Side-chain edits in a minibinder against a Rodentibacter Sel1 repeat protein

A loop tryptophan, next in sequence to an arginine, is the most distinctive residue of a largely helical site on the target, a Sel1 repeat family protein from Rodentibacter. The sequence shown may be one domain of that protein. The binder has 74 residues in four helices. All structures and binding effects described here are computed, not measured.

Target sequence: MFGLFNKLFGSEENETKRTQKKIHDIVTSIENERKSKSKSRWDFDDVYRRATEEQEPTYKFLLGQIYYYGDGDIKPDYEKSIYWYTEAALSGDLPAMVHLGCFYREGDCGVEIDIEKAKYWFREAKKGGYNLNKDILEFISN

Starting binder: SLEEKVLERLKALSSEEKQLLAYNLDVVKKAREAEKKGKSSKASKNRVDVHKYKVKKLLGFEDEDIDEVIDILI

This is the structural model for those sequences.
Amino acid sequence: MFGLFNKLFGSEENETKRTQKKIHDIVTSIENERKSKSKSRWDFDDVYRRATEEQEPTYKFLLGQIYYYGDGDIKPDYEKSIYWYTEAALSGDLPAMVHLGCFYREGDCGVEIDIEKAKYWFREAKKGGYNLNKDILEFISN
Amino acid sequence: SLEEKVLERLKALSSEEKQLLAYNLDVVKKAREAEKKGKSSKASKNRVDVHKYKVKKLLGFEDEDIDEVIDILI
């Protein structure tokens, strides 16, 4: 019995399923490698060097994240988190600008609410092409 | 298809980029679990959007819908 129609009809669904499985396997492999290596996700000395000596905005942002969430023996330190997010934002990192906007609007991480700083950083992110959500756009319109 | 583009770009990531991807994606996954439990706030959702943006940028997408890309990865 030759089922060309069934073969063609099923092949698109099967190919999509195979592609999704490959994606899932790769993501899982990446996650498992991280967990199996150490409790710390990052080589802190390397990240710090890239942020400070090479002035890489992505690694400045990563220091901000490390100090916000902690990593291995590095405990959360919100003052340092805000410092490094600010350094990243000054280097043009749009996501860092959005984080700062949220921190100052909401008083997160122990900062005092500062509406004008919040609007400033959200507006800088918008100028840089960051697609702000409706809530934030309404906030900065006044 | 968007799935095939995601697969191709995942394969092209360097070891360093894979670590950045996993970090940002873990934040997004934890946020989705908190949302299912009713523990999400507007403030936390805004912060999570930043991590979704980082994932999209790491994969080199420009105009693609962030949430569609995330849904494929998770």

Each mutant is made from the current lead, the best design so far, and compared with it. Edited positions always belong to the binder.

(1) Mutant V50→A shows a predicted gain in affinity. The helix 3 valine lies against target F61, P95, V98 and H99. Alanine gives up F61, keeps the others and adds a backbone hydrogen bond to target Y130, suggesting that a smaller side chain lets the helix settle closer. This becomes the current lead.

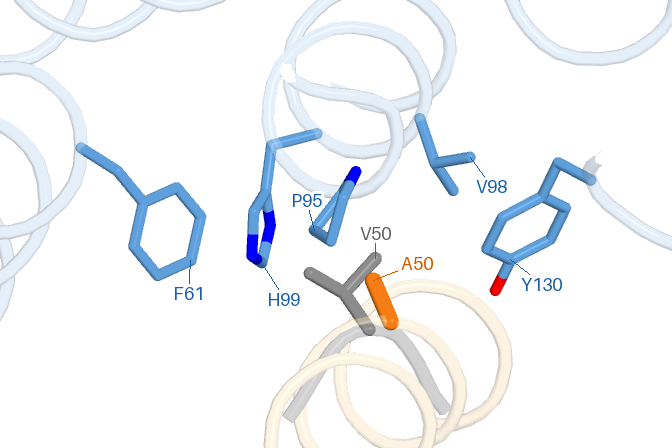
V50→A, with the old side chain gray, the new one orange, and target F61, P95, V98, H99 and Y130 blue. Here and below, any dashes link polar atoms that lie close in one sampled model; a bond that most other predictions lack is treated as absent in the text.

(2) Built from the current lead, D49→T is predicted to be the weaker binder. The helix 3 aspartate only grazes target Y130 and N133, and threonine grazes Y130 alone. Binder R47 also loses target F103, but these small changes do not clearly explain the result. Aspartate stays.

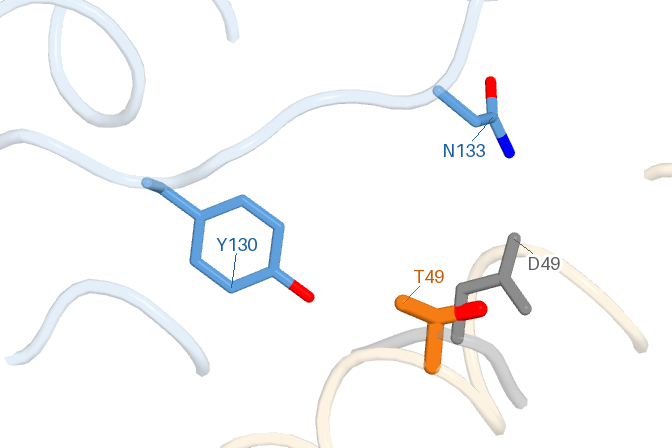
D49→T near target Y130 and N133.

(3) The expectation is that V27→Y greatly weakens binding. The helix 2 valine rests on target Y69. The mutant cannot be placed on the target with confidence, so crowding by the larger ring is only a possibility. The edit is dropped.

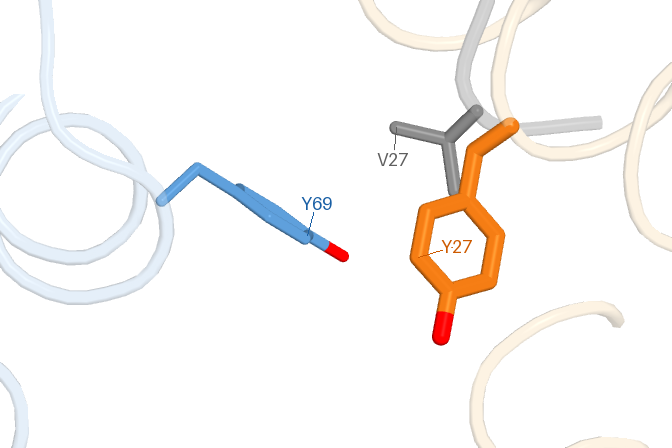
V27→Y beside target Y69.

(4) Mutant K42→N with N46→I shows essentially no change in predicted affinity. On helix 3, position 42 makes little contact as either residue. Isoleucine 46 keeps target I136 and exchanges a hydrogen bond to target N133 for packing against C102, perhaps an even trade. Neither edit is kept.

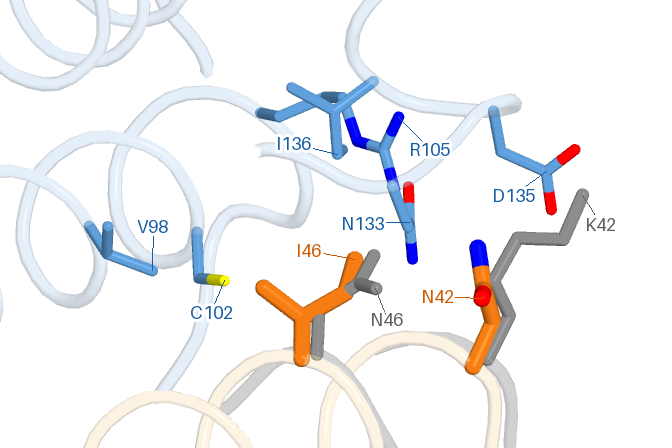
N46→I and K42→N with target C102, R105, N133, D135 and I136.

(5) The mutant combining N24→I and R47→V is predicted to be a far weaker binder. In the current lead, N24 on helix 2 hydrogen-bonds to target Q65, while R47 on helix 3 bonds to target Y68 and lies along H99, C102 and F103. Neither new side chain can form hydrogen bonds, but no reliable complex emerges to show which edit matters. Both are discarded.

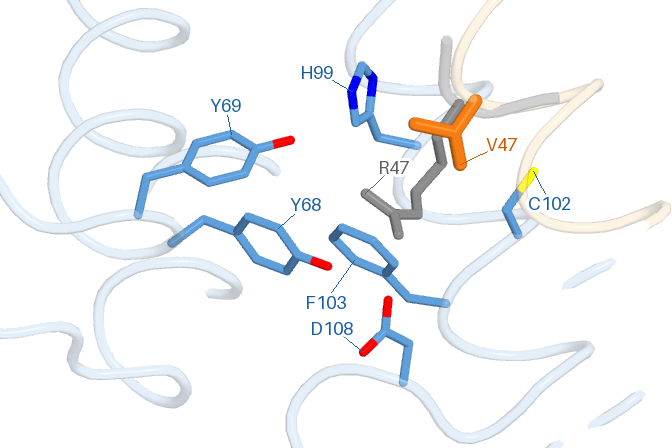
R47→V among target Y68, H99, C102 and F103.

(6) K42→R together with H51→Q is expected to strengthen binding greatly. Where lysine has no stable partner, arginine forms salt bridges with target E106 and D135 and lies against R105 despite their shared charge. Glutamine 51, also on helix 3, replaces contacts with target Q65, Y69 and H99 with a hydrogen bond to Q65. The credit cannot be divided, and both edits enter the current lead.

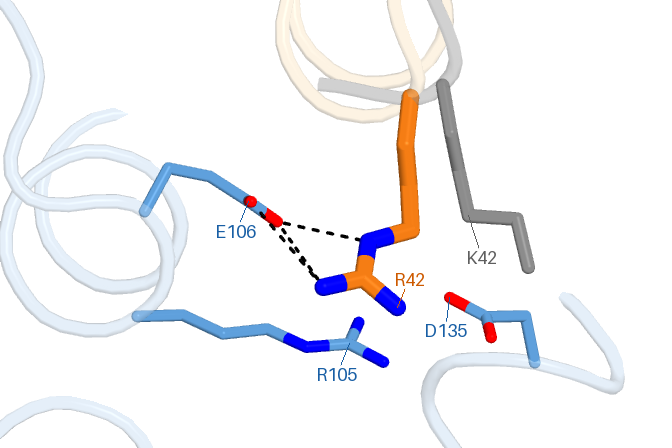
K42→R with target R105, E106 and D135.

(7) Mutant Y53→G shows a large loss in predicted affinity. The helix 3 tyrosine covers target P95 and Y130, which glycine hardly reaches, and the backbone bond from binder A50 to target Y130 disappears. Lost ring packing is the likely cause, possibly compounded by a more flexible helix. Tyrosine stays.

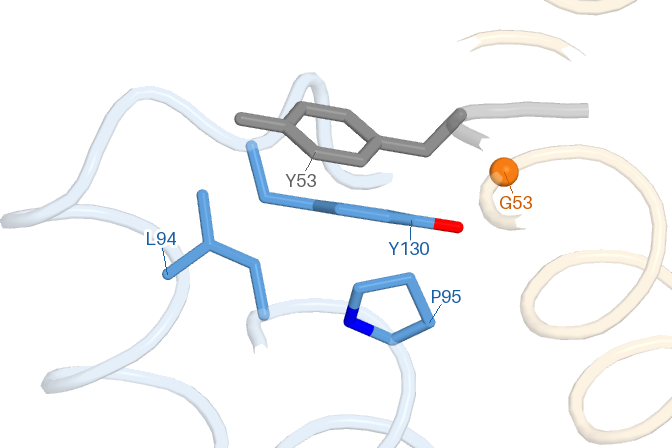
Y53→G facing target L94, P95 and Y130.

(8) The mutant carrying E16→N, R47→Y and L73→F is modelled as a far weaker binder. On helix 2, E16 gives up its salt bridge to target R50 and its hydrogen bond to Y59. Tyrosine 47 meets target Q65, Y69 and H99 but lacks arginine's bonds to Y68 and D108. Phenylalanine 73, on helix 4, adds packing against target I23 and V27. The lost polar pairings may outweigh the added packing, and no edit is kept.

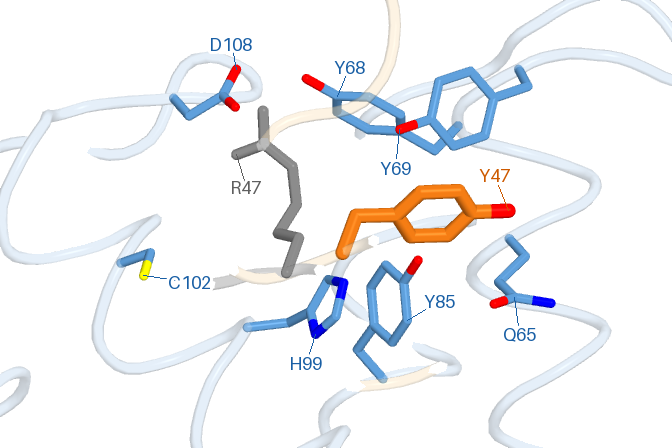
R47→Y among target Q65, Y68, Y69, H99 and D108.

(9) The expectation is that K18→Y, A22→S and V27→A together weaken binding. Along helix 2, position 18 still touches target I30, serine 22 leaves I30 to hydrogen-bond with target R34, and alanine 27 meets target Q65 and Y69. Elsewhere, binder L10 and K11 lose target I26, and binder L20 loses target W42. This looser nonpolar packing may explain the decline. The current lead stands.

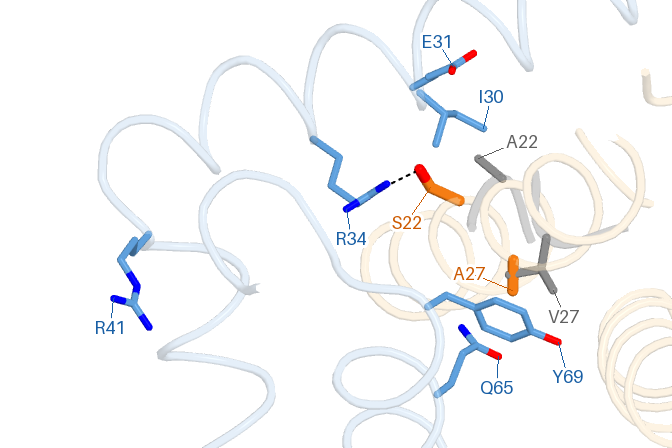
A22→S and V27→A with target I30, R34, Q65 and Y69.

(10) Mutant L10→I, N24→H and Q51→H shows a gain in computed affinity. Isoleucine on helix 1 keeps leucine's contacts with target I23 and I26. Position 24, lacking a stable partner in the current lead, now meets target F61, as does the restored H51, which preserves the hydrogen bond to target Q65. Ring packing around F61 plausibly helps, although no edit is isolated. All are carried forward.

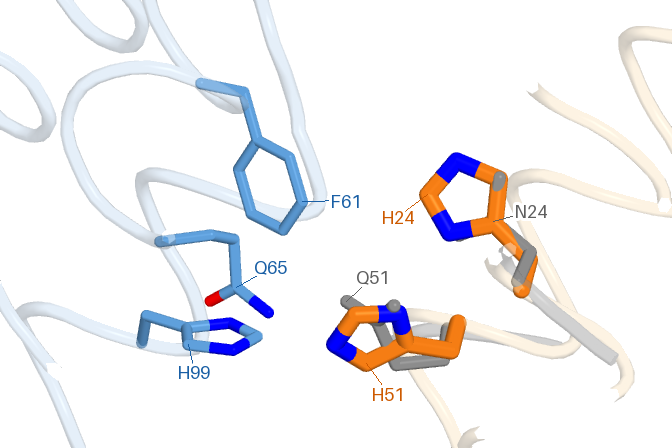
Q51→H and N24→H with target F61, Q65 and H99.

(11) Built from the current lead, Y53→Q is predicted to be a far weaker binder. Tyrosine spans target L94, P95 and Y130, whereas glutamine holds only Y130. A flexible amide apparently cannot replace a ring on this mostly nonpolar patch. The edit is dropped.

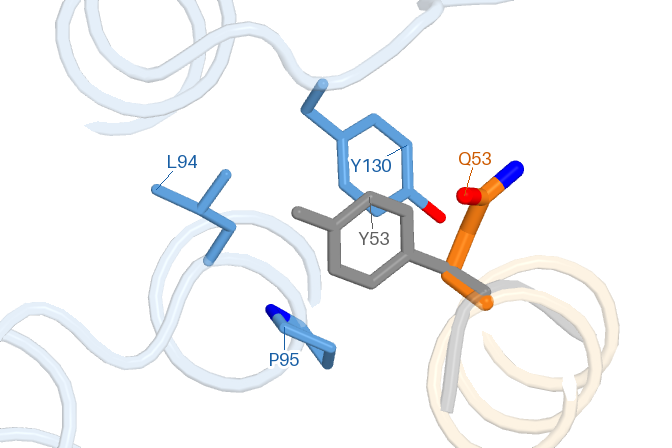
Y53→Q facing target L94, P95 and Y130.

(12) Y23→F is expected to weaken binding greatly. On helix 2, either ring lies against target R41, W42 and L62, but phenylalanine merely touches target Q65 where tyrosine hydrogen-bonds to it. Binder H24 also loses target F61. Because only the hydroxyl is removed, its bond probably helps position this helix. Tyrosine is retained.

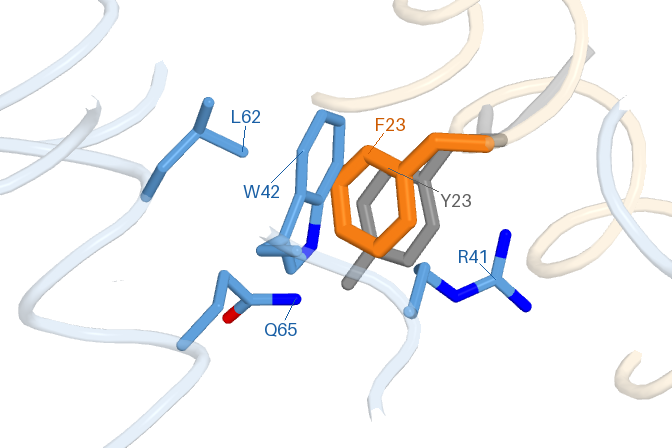
Y23→F among target R41, W42, L62 and Q65.

(13) Mutant R47→A with D49→Q shows a large predicted loss in affinity. Arginine stretches across target H99, C102 and F103, while alanine only brushes H99. Position 49 remains peripheral, near target Y130. Lost arginine packing is a plausible cause, but replacing D49 is also unfavorable in mutant 2, so both may contribute. Neither is kept.

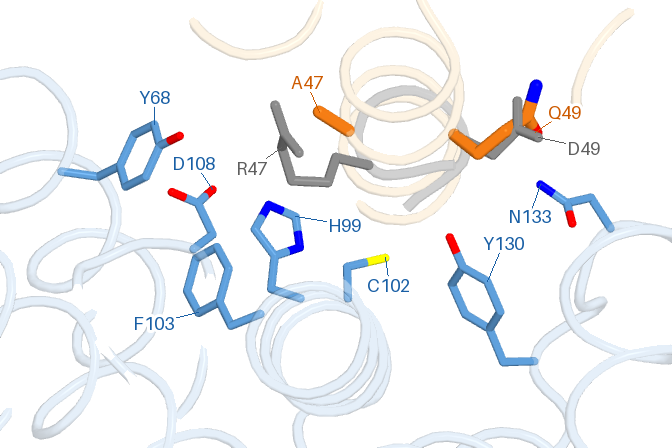
R47→A and D49→Q with target H99, C102, F103 and Y130.

(14) The mutant combining I10→L, A22→R and R42→K is predicted to be neither clearly stronger nor weaker. Leucine keeps target I23 and I26. Arginine 22 adds target V27 to its I30 contact but nears the positive target R41. Lysine 42 loses the salt bridges to target E106 and D135, so these are either dispensable or offset by the other edits. The current lead stands.

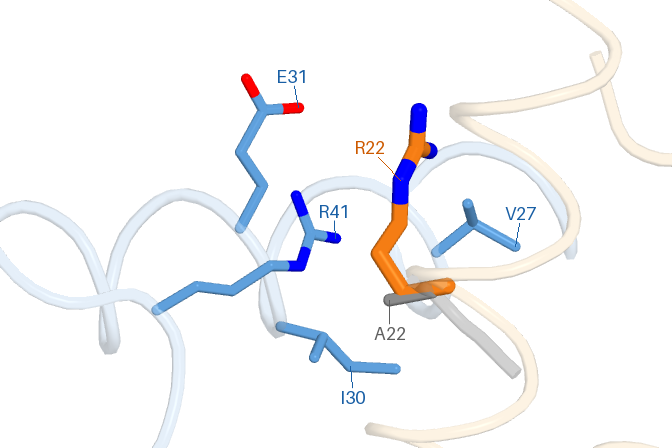
A22→R near target V27, I30, E31 and R41.

(15) The expectation is that R42→E, A50→D and K54→Y together greatly weaken binding. On helix 3, glutamate 42 faces target D135 with like charge. Aspartate 50 hydrogen-bonds to target H99 and Y130 but brings charge against the nonpolar P95. Tyrosine 54 keeps target F61 and P95 while trading the salt bridge with D93 for a hydrogen bond. Any of these charge changes could be costly, and all are discarded.

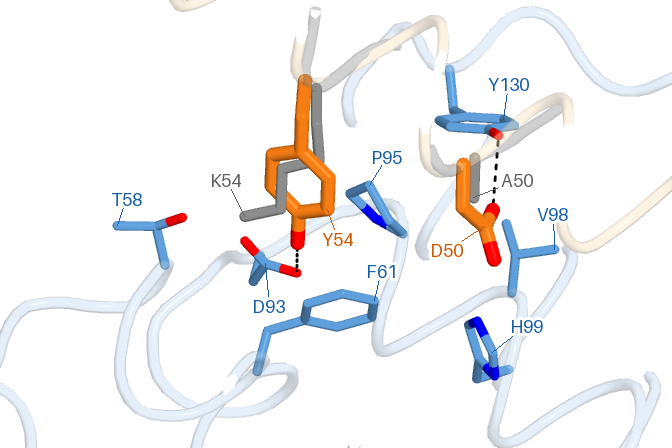
K54→Y and A50→D with target F61, D93, P95, H99 and Y130.

(16) Mutant L25→S, K29→L and R42→V shows about the same predicted affinity. On helix 2, serine 25 loses contact with target V27, which K29 only skims and its replacement misses. Valine 42 touches target D135 without salt bridges, and binder N46 gains a hydrogen bond to that aspartate. Arginine 42 again appears replaceable, but the current lead is unchanged.

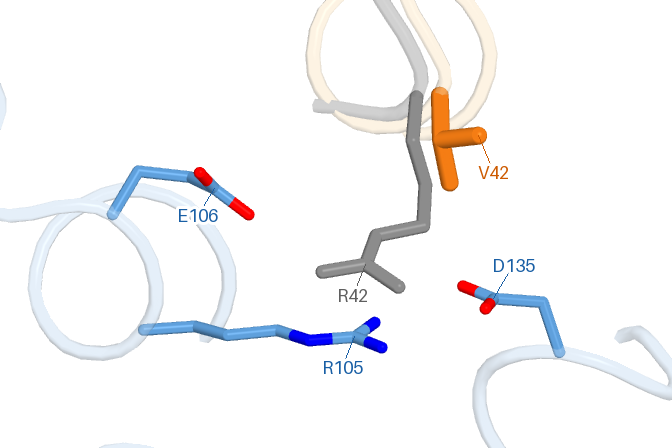
R42→V with target R105, E106 and D135.

(17) The I10→L and Y53→F mutant is modelled as binding about as well as the current lead. Leucine retains target I23 and I26, and phenylalanine retains target L94, P95 and Y130. Set beside the glycine and glutamine mutants, this suggests that position 53 needs its ring but not its hydroxyl. The edits are not adopted.

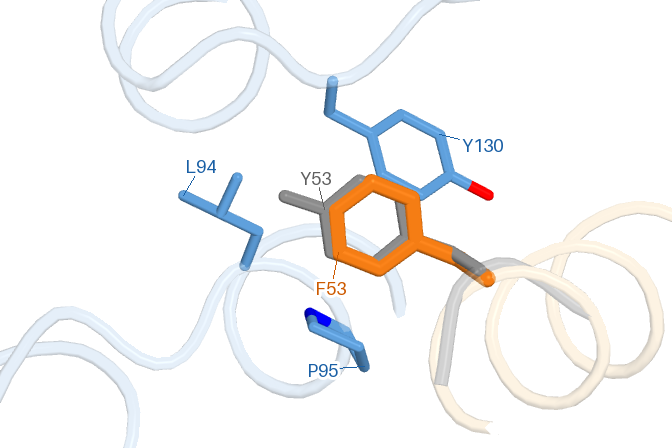
Y53→F facing target L94, P95 and Y130.

(18) R47→T, K54→F and I72→P together are expected to weaken binding greatly. Threonine leaves target H99, C102 and F103 for Y69. Phenylalanine preserves packing but loses lysine's bonds to target T58 and D93. Proline removes a backbone hydrogen bond to target H24 and may distort helix 4. Their separate costs are unresolved, and none is kept.

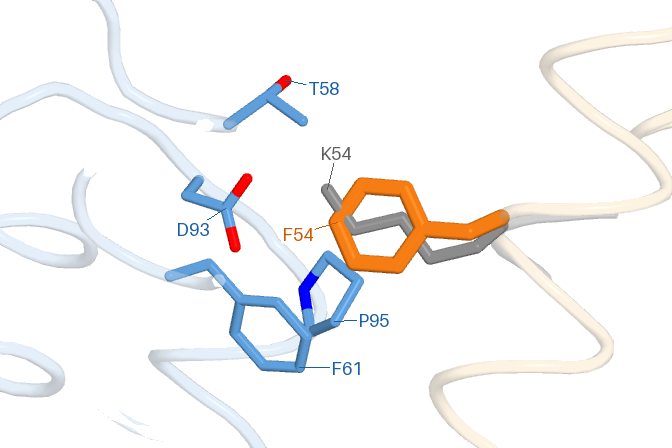
K54→F with target T58, F61, D93 and P95.

The best design overall is mutant 10, which differs from the start by L10→I, N24→H, K42→R and V50→A. It is predicted to bind far better than the starting binder, with a confidently modelled interface.

Final binder: SLEEKVLERIKALSSEEKQLLAYHLDVVKKAREAEKKGKSSRASKNRVDAHKYKVKKLLGFEDEDIDEVIDILI

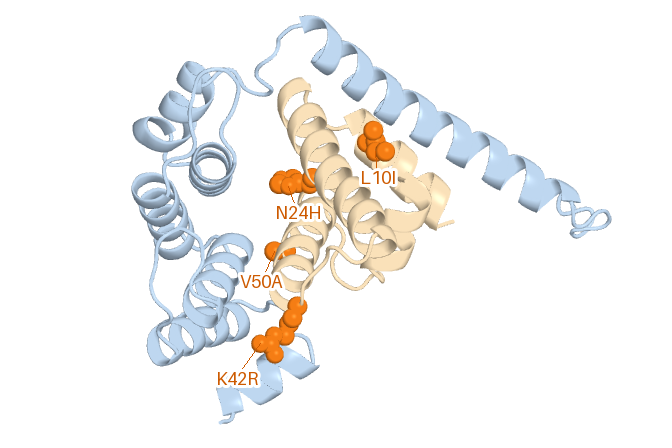
The final complex, with the target pale blue, the binder pale orange and side chains that differ from the start as orange spheres.

The predictions favor an interface carried by binder helices 2 and 3. The clearest preferences are tyrosine at 23, reaching from target W42 to Q65, a small alanine at 50 against target P95 and V98, and an aromatic ring at 53 over target L94, P95 and Y130. Combined edits suggest, less firmly, arginine at 47 along target H99, lysine at 54 beside target D93, glutamate at 16 opposite target R50, and histidines at 24 and 51 around target F61. Binder position 10 accepts leucine or isoleucine, and 42 tolerates several positive or neutral residues.

The predictions disfavor removing the binder's hydroxyl at 23 or ring at 53, placing tyrosine at 27, and replacing D49. Acidic residues at 42 and 50 are also suspect, although they appear only in combination with other edits.